# Shaping a helical minibinder against a Microlunatus YdeI protein

A tryptophan, set on a helix among charged side chains, is the landmark of this site on the bacteriocin-protection (YdeI or OmpD-associated) protein from Microlunatus. The site also takes in a sheet of strands and an extended, proline-containing loop. The binder has 94 residues and four helices. All structures and binding outcomes here come from computation, not experiment.

Target sequence: MPGFDAEVRASGRGSHAVVVPKAVVAELGARRVRATLGAESFEATLGAYGGRTFLGLRKSLLTALGVTAGDTVHVDLEPAAPLEEPVVEPAPLTCAELDEALAADVALHDAWTALPEGHRDEYGRWISGAEDPETRRARIARTRARLLR

Starting binder: MKKELKKRIEELKEEIKIFKKSFKTPEEIKIIRKLEELAEALKRVGFDEELIWLILERIEEIKKELEKIADKNNEANNFLIILDELQKEVKKLQ

Computed backbone of the complex, before any changes:
Amino acid sequence: MPGFDAEVRASGRGSHAVVVPKAVVAELGARRVRATLGAESFEATLGAYGGRTFLGLRKSLLTALGVTAGDTVHVDLEPAAPLEEPVVEPAPLTCAELDEALAADVALHDAWTALPEGHRDEYGRWISGAEDPETRRARIARTRARLLR
Amino acid sequence: MKKELKKRIEELKEEIKIFKKSFKTPEEIKIIRKLEELAEALKRVGFDEELIWLILERIEEIKKELEKIADKNNEANNFLIILDELQKEVKKLQ
């Protein structure tokens, strides 16, 4: 079971993590791990981005350990069983509010039709992906302002 | 810089694939959907100057959603780090 010491780092939104040394990553051979820090043990998935591998640490864990950003902690990792994948569907390309806005507003309709397909799809998913009608309408208004500027 | 950002998009896509297995509640699944849509947007349109503002809007929205669960979800902290770094790189394109 590989172990290492690492500094707890914080990001701009108060998230916390430790960087996992490359040698430890190579020894583990898995992204799903059981992590032990002091008296705390939990399963987690390691993140990998920008050439670094890291273990995210929830704030409640740091409180339980009595540590803060800048402190050094000892971490033991071992492989853990993978999890099942959930089913996730993408947002549609349109919604009732967008269809209505396009039908009622010639300037918006013309600008929308002139967009490249990829741009139109991106706006559509962004607008339709909002769960409540007020947000969808606000996104339509922002899109209109952008397209007609 | 665009070659580096293209590599970062592929890294983001791989992280989403691996991490969605850790997200199970309805709120968490909605966040995964938004992450997948961000990655698809970046793949389809890249960092087109006309759409950078929308990419940044999506990143910020997802970061706010992740913050709501980060106390209780270690993997949300991973994505906050990833998106913070991605956001900084995208802002350089403005």

Binder helices 1 and 4 cover the sheet, helices 1 and 2 meet the loop, and helix 3 lies against the target's Y123 and W126. Each design makes two swaps in the parent, the best binder so far, and is compared with it. Swaps always name binder residues.

## Helix 4 and the sheet

The first design, E60→F + E85→Q, is predicted to be tolerated, and the parent stays. On helix 3, phenylalanine gives up a salt bridge to the target's R13 and finds no lasting partner. On helix 4, glutamine still rests on the target's Y49 but loses the bridge to R52. Neither charge pair seems essential.

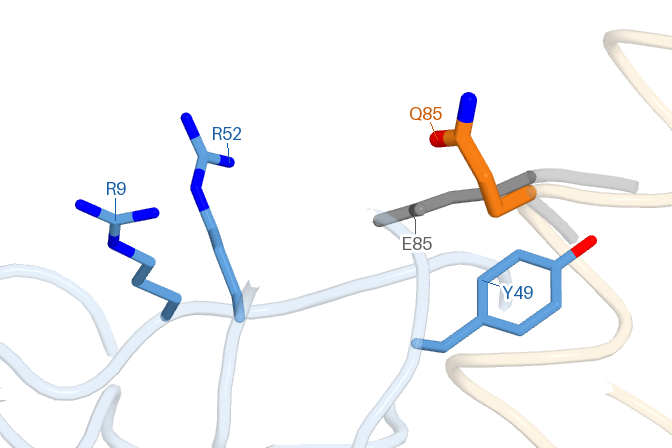
Binder swap E85→Q near target R9, Y49 and R52, with the old side chain gray, the new one orange and target residues blue. Only one of the repeated predictions is pictured each time, with dashes for its possible hydrogen bonds; the text counts only contacts that most of the models share.

K72→R + N78→I is predicted to be advantageous and becomes the parent. Position 72, in the loop before helix 4, only grazes the target with either side chain. N78 hydrogen-bonds to the backbone of target T45 and G56 and touches F54, whereas isoleucine lies against G47, F54 and G56. Glycines leave the sheet's surface open, so a nonpolar side chain may fit well here, though neither swap is tested alone.

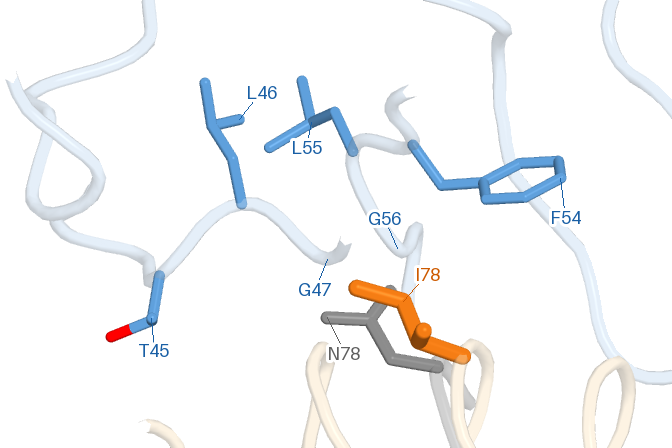
Binder swap N78→I among target T45, G47, F54 and G56.

For R44→S + E75→Q, the prediction is no real change, so neither is kept. Serine on helix 2 forfeits a salt bridge to the target's D121. Glutamine on helix 4 loses the bridge to target R32 and the hydrogen bond to T45's backbone. Exposed polar contacts compete with water, which may be why they are so little missed.

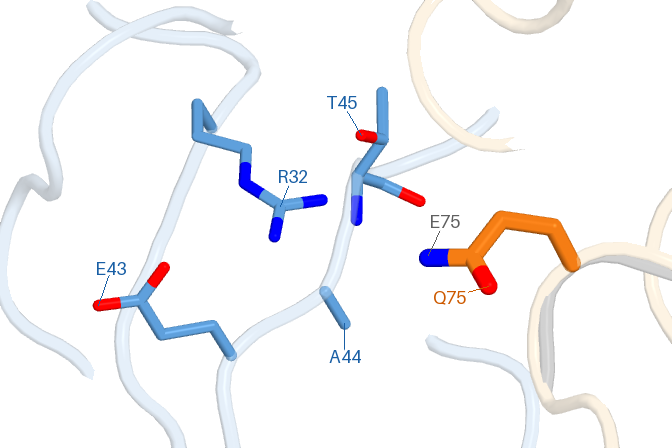
Binder swap E75→Q beside target R32, E43, A44 and T45.

N77→A + L86→Y, both on helix 4, is predicted to be tolerated, leaving the parent in place. Alanine keeps contact with the target's S15 but cannot hydrogen-bond to H16's backbone as asparagine does. Tyrosine, like the leucine it replaces, hardly reaches the target's Y49.

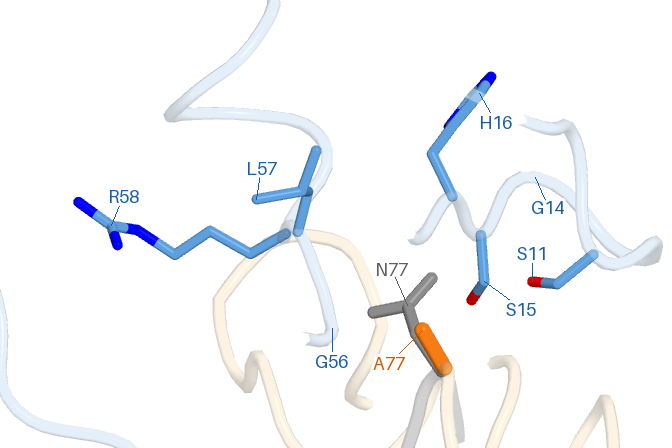
Binder swap N77→A near target S15, H16 and G56.

## Helices 1 and 4, from loop to sheet

With K21→P + I78→L, the design is predicted to be strongly advantageous, and both swaps carry forward. Proline, near the end of helix 1, meets the same target residues as lysine: L83, E84 and E85. Leucine trades isoleucine's packing for light contact with target G47, A48 and Y49. These contacts do not explain so large a gain. Proline's ring restricts the backbone and may help set the helix's end against the loop.

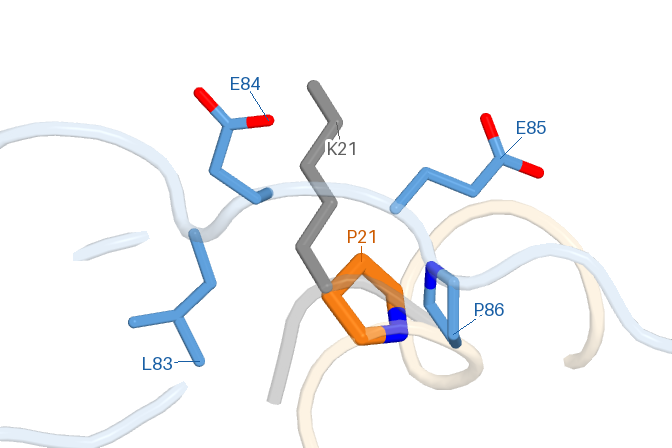
Binder swap K21→P against target L83, E84, E85 and P86.

E15→L + K24→Q is predicted to be advantageous, making it the new parent. On helix 1, leucine abandons a salt bridge to target R31 and a hydrogen bond to A48's backbone, settling on G47 instead. In the following binder loop, K24 only brushes target L83, while glutamine hydrogen-bonds to E84's backbone. The nonpolar cover, the new bond or both could be responsible.

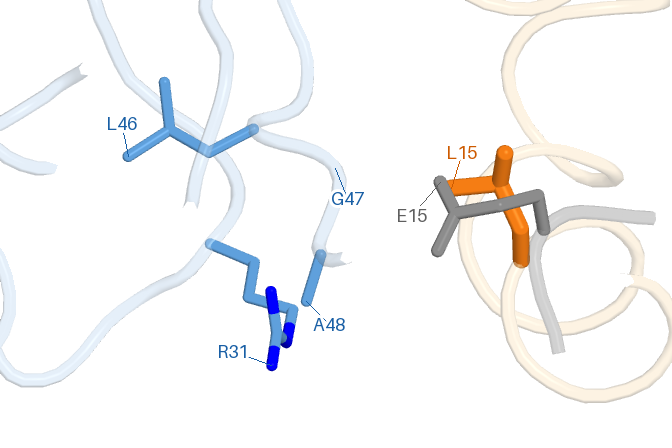
Binder swap E15→L beside target R31, G47 and A48.

The prediction for L78→I + L80→I is damaging, and both leucines stay. In this parent, L78 sits on target G47 and F54; isoleucine shifts to F54, L55 and G56. Position 80 touches target S15 either way. Isoleucine branches close to the backbone and favors helices less than leucine, a possible cost at both positions.

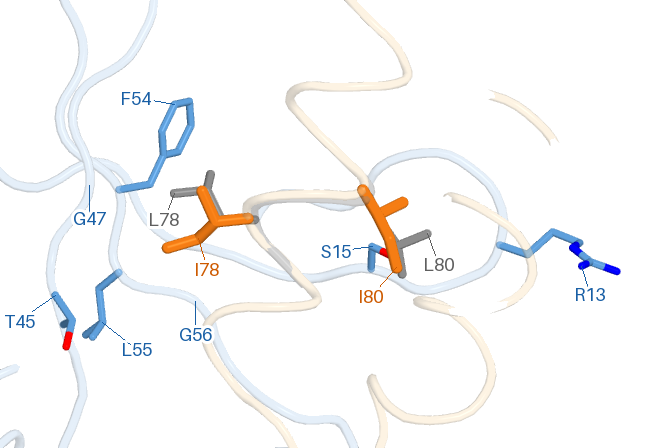
Binder swaps L78→I and L80→I with target S15, G47, F54 and G56.

N74→S + I81→M is predicted to be tolerated but is not adopted. At the start of helix 4, N74 touches target F42, G56 and R58 and bonds to R58's backbone. Serine leaves F42 but hydrogen-bonds to R58 and G56's backbone. Methionine keeps target S11 and exchanges S15 for F54, apparently an even trade.

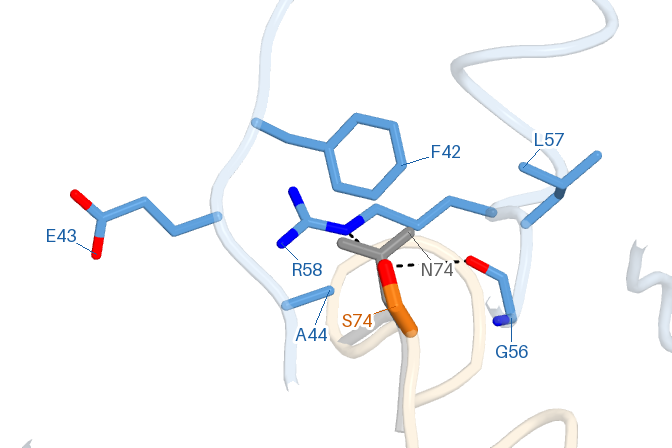
Binder swap N74→S near target F42, G56 and R58.

K20→Y + K63→W is predicted to be damaging and is dropped. Tyrosine on helix 1 still lies along target E85, P86 and V88 but cannot make lysine's salt bridge to E85. Tryptophan on helix 3 removes a like-charge pairing with target R13, yet the neighboring bridge from binder E67 to R13 disappears. The lost charge pairs may outweigh anything the rings add.

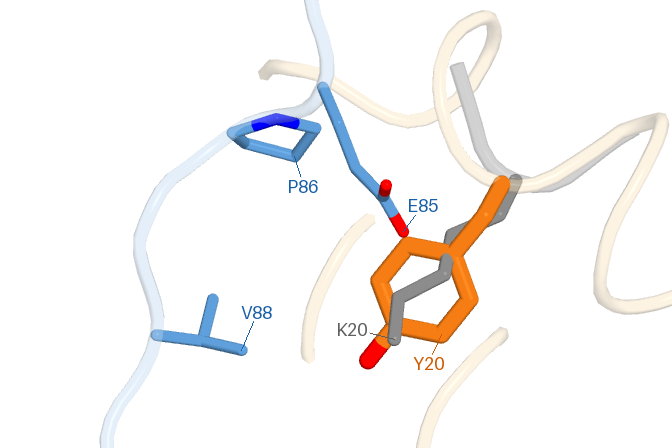
Binder swap K20→Y along target E85, P86 and V88.

Predicted binding holds level with N74→S + I82→F, so the parent is unchanged. Serine again leaves target F42 while touching G56 and bonding to R58. On helix 4, phenylalanine meets target Y49 just as isoleucine does, gaining no new partner.

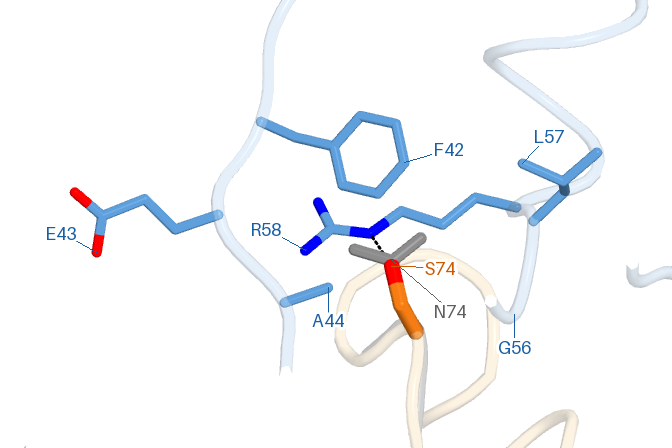
Binder swap N74→S among target F42, G56, L57 and R58.

## Across the loop, helices and sheet

P21→L + A41→N is predicted to be severely damaging and is discarded. Leucine touches target L83 and E85 as proline does. On helix 2, asparagine retains alanine's contact with target E122 and adds a hydrogen bond. The contacts alone do not account for the drop. Proline is involved in both a large gain and a large loss, which suggests that its backbone constraint matters, although asparagine, a poor helix former, could share the blame.

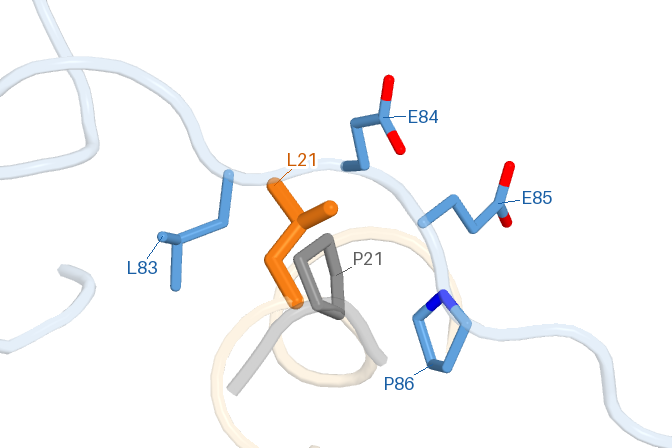
Binder swap P21→L against target L83, E84, E85 and P86.

E57→Q + N74→S is predicted to be tolerated, and the parent stands. On helix 3, glutamine replaces a salt bridge to target R142 with a hydrogen bond and touches W126. Serine now keeps only target F42. Its partners vary between designs while the outcome stays level, so position 74 appears forgiving.

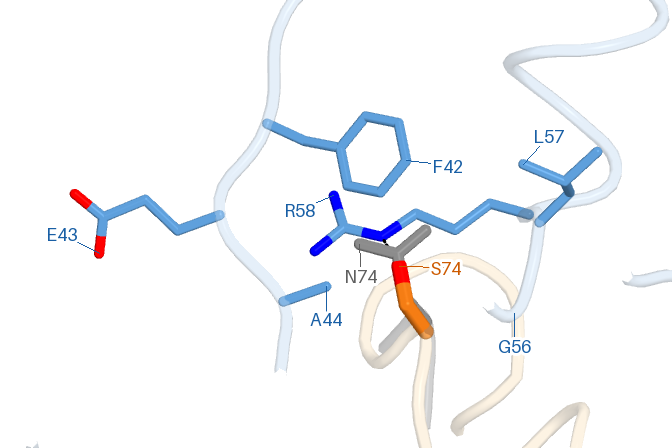
Binder swap N74→S beside target F42, E43, G56 and R58.

The pair R8→K + E49→P is predicted to make little difference and is not retained. Lysine on helix 1 loses most of arginine's contact with target Y49. Binder position 49, at the start of helix 3 where proline is easily accommodated, has no stable target contact before or after.

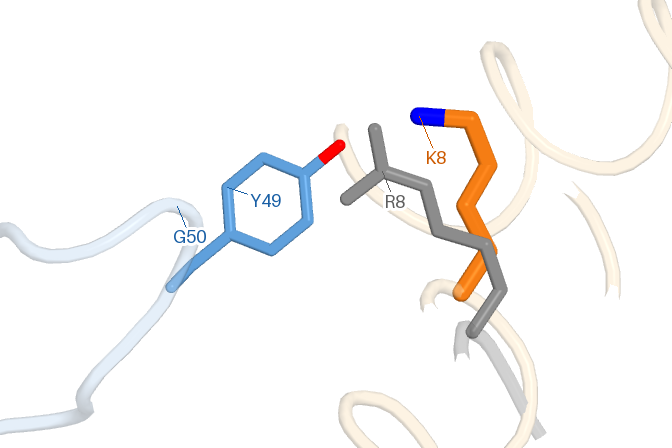
Binder swap R8→K near target Y49 and G50.

F19→L + L54→F is predicted to be damaging, so the parent is kept. Binder F19 on helix 1 spans target T45, L46 and G47, but leucine reaches only T45. On helix 3, phenylalanine keeps leucine's target partners E122, Y123 and W126, while binder W53 loses its hydrogen bond to Y123. Poorer coverage of the sheet or crowding at the helix could explain the result.

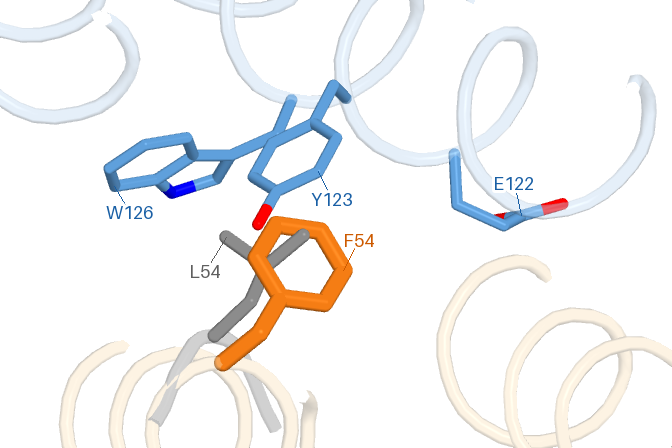
Binder swap L54→F against target E122, Y123 and W126.

A damaging outcome is predicted for L15→F + E67→R, and neither swap is taken. Phenylalanine moves from target G47 to Y49, and binder E11 loses its hold on Y49 and G50. On helix 3, arginine turns a salt bridge with target R13 into a meeting of positive charges. Both displacement and repulsion are plausible costs.

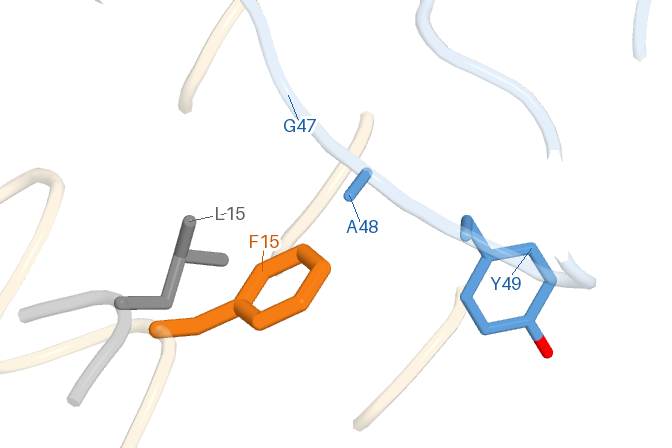
Binder swap L15→F beside target G47, A48 and Y49.

## What this target wants

The best design combines E15→L + K21→P + K24→Q + K72→R + N78→L. It is predicted to bind far better than the start, with a confidently modelled interface.

Final binder: MKKELKKRIEELKELIKIFKPSFQTPEEIKIIRKLEELAEALKRVGFDEELIWLILERIEEIKKELEKIADRNNEANLFLIILDELQKEVKKLQ

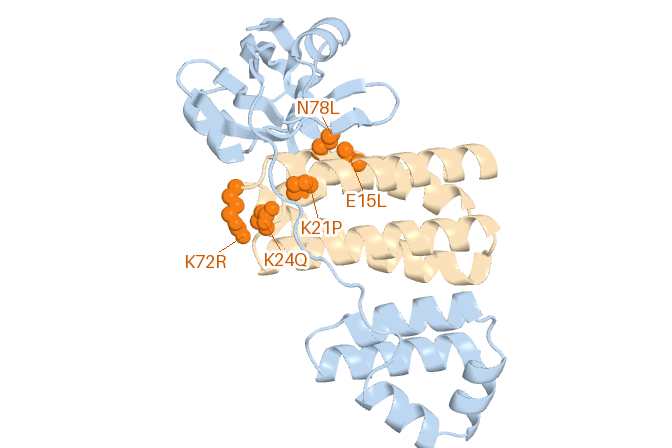
The final complex, with the target pale blue, the binder pale orange and side chains that differ from the start as orange spheres.

The predictions favor nonpolar cover over the target's G47, from binder L15, F19 and L78. Along the target's loop, they favor proline at binder position 21, lysine at 20 and a hydrogen-bonding glutamine at 24. Binder L51, W53 and L54 cover the target's Y123, with the latter two also on W126, though only position 54 is varied. A small residue at binder position 41 and an acid at 67, facing target R13, are also part of the favored design.

The original salt bridges from binder positions 44, 57, 60, 75 and 85 appear dispensable, and position 74 accepts serine. The predictions argue against aromatics at binder positions 15, 20, 54 and 63, a smaller residue at 19, isoleucines at 78 and 80, a positive charge at 67, and above all replacing P21 together with A41. Because every swap comes with a partner, each preference remains an inference.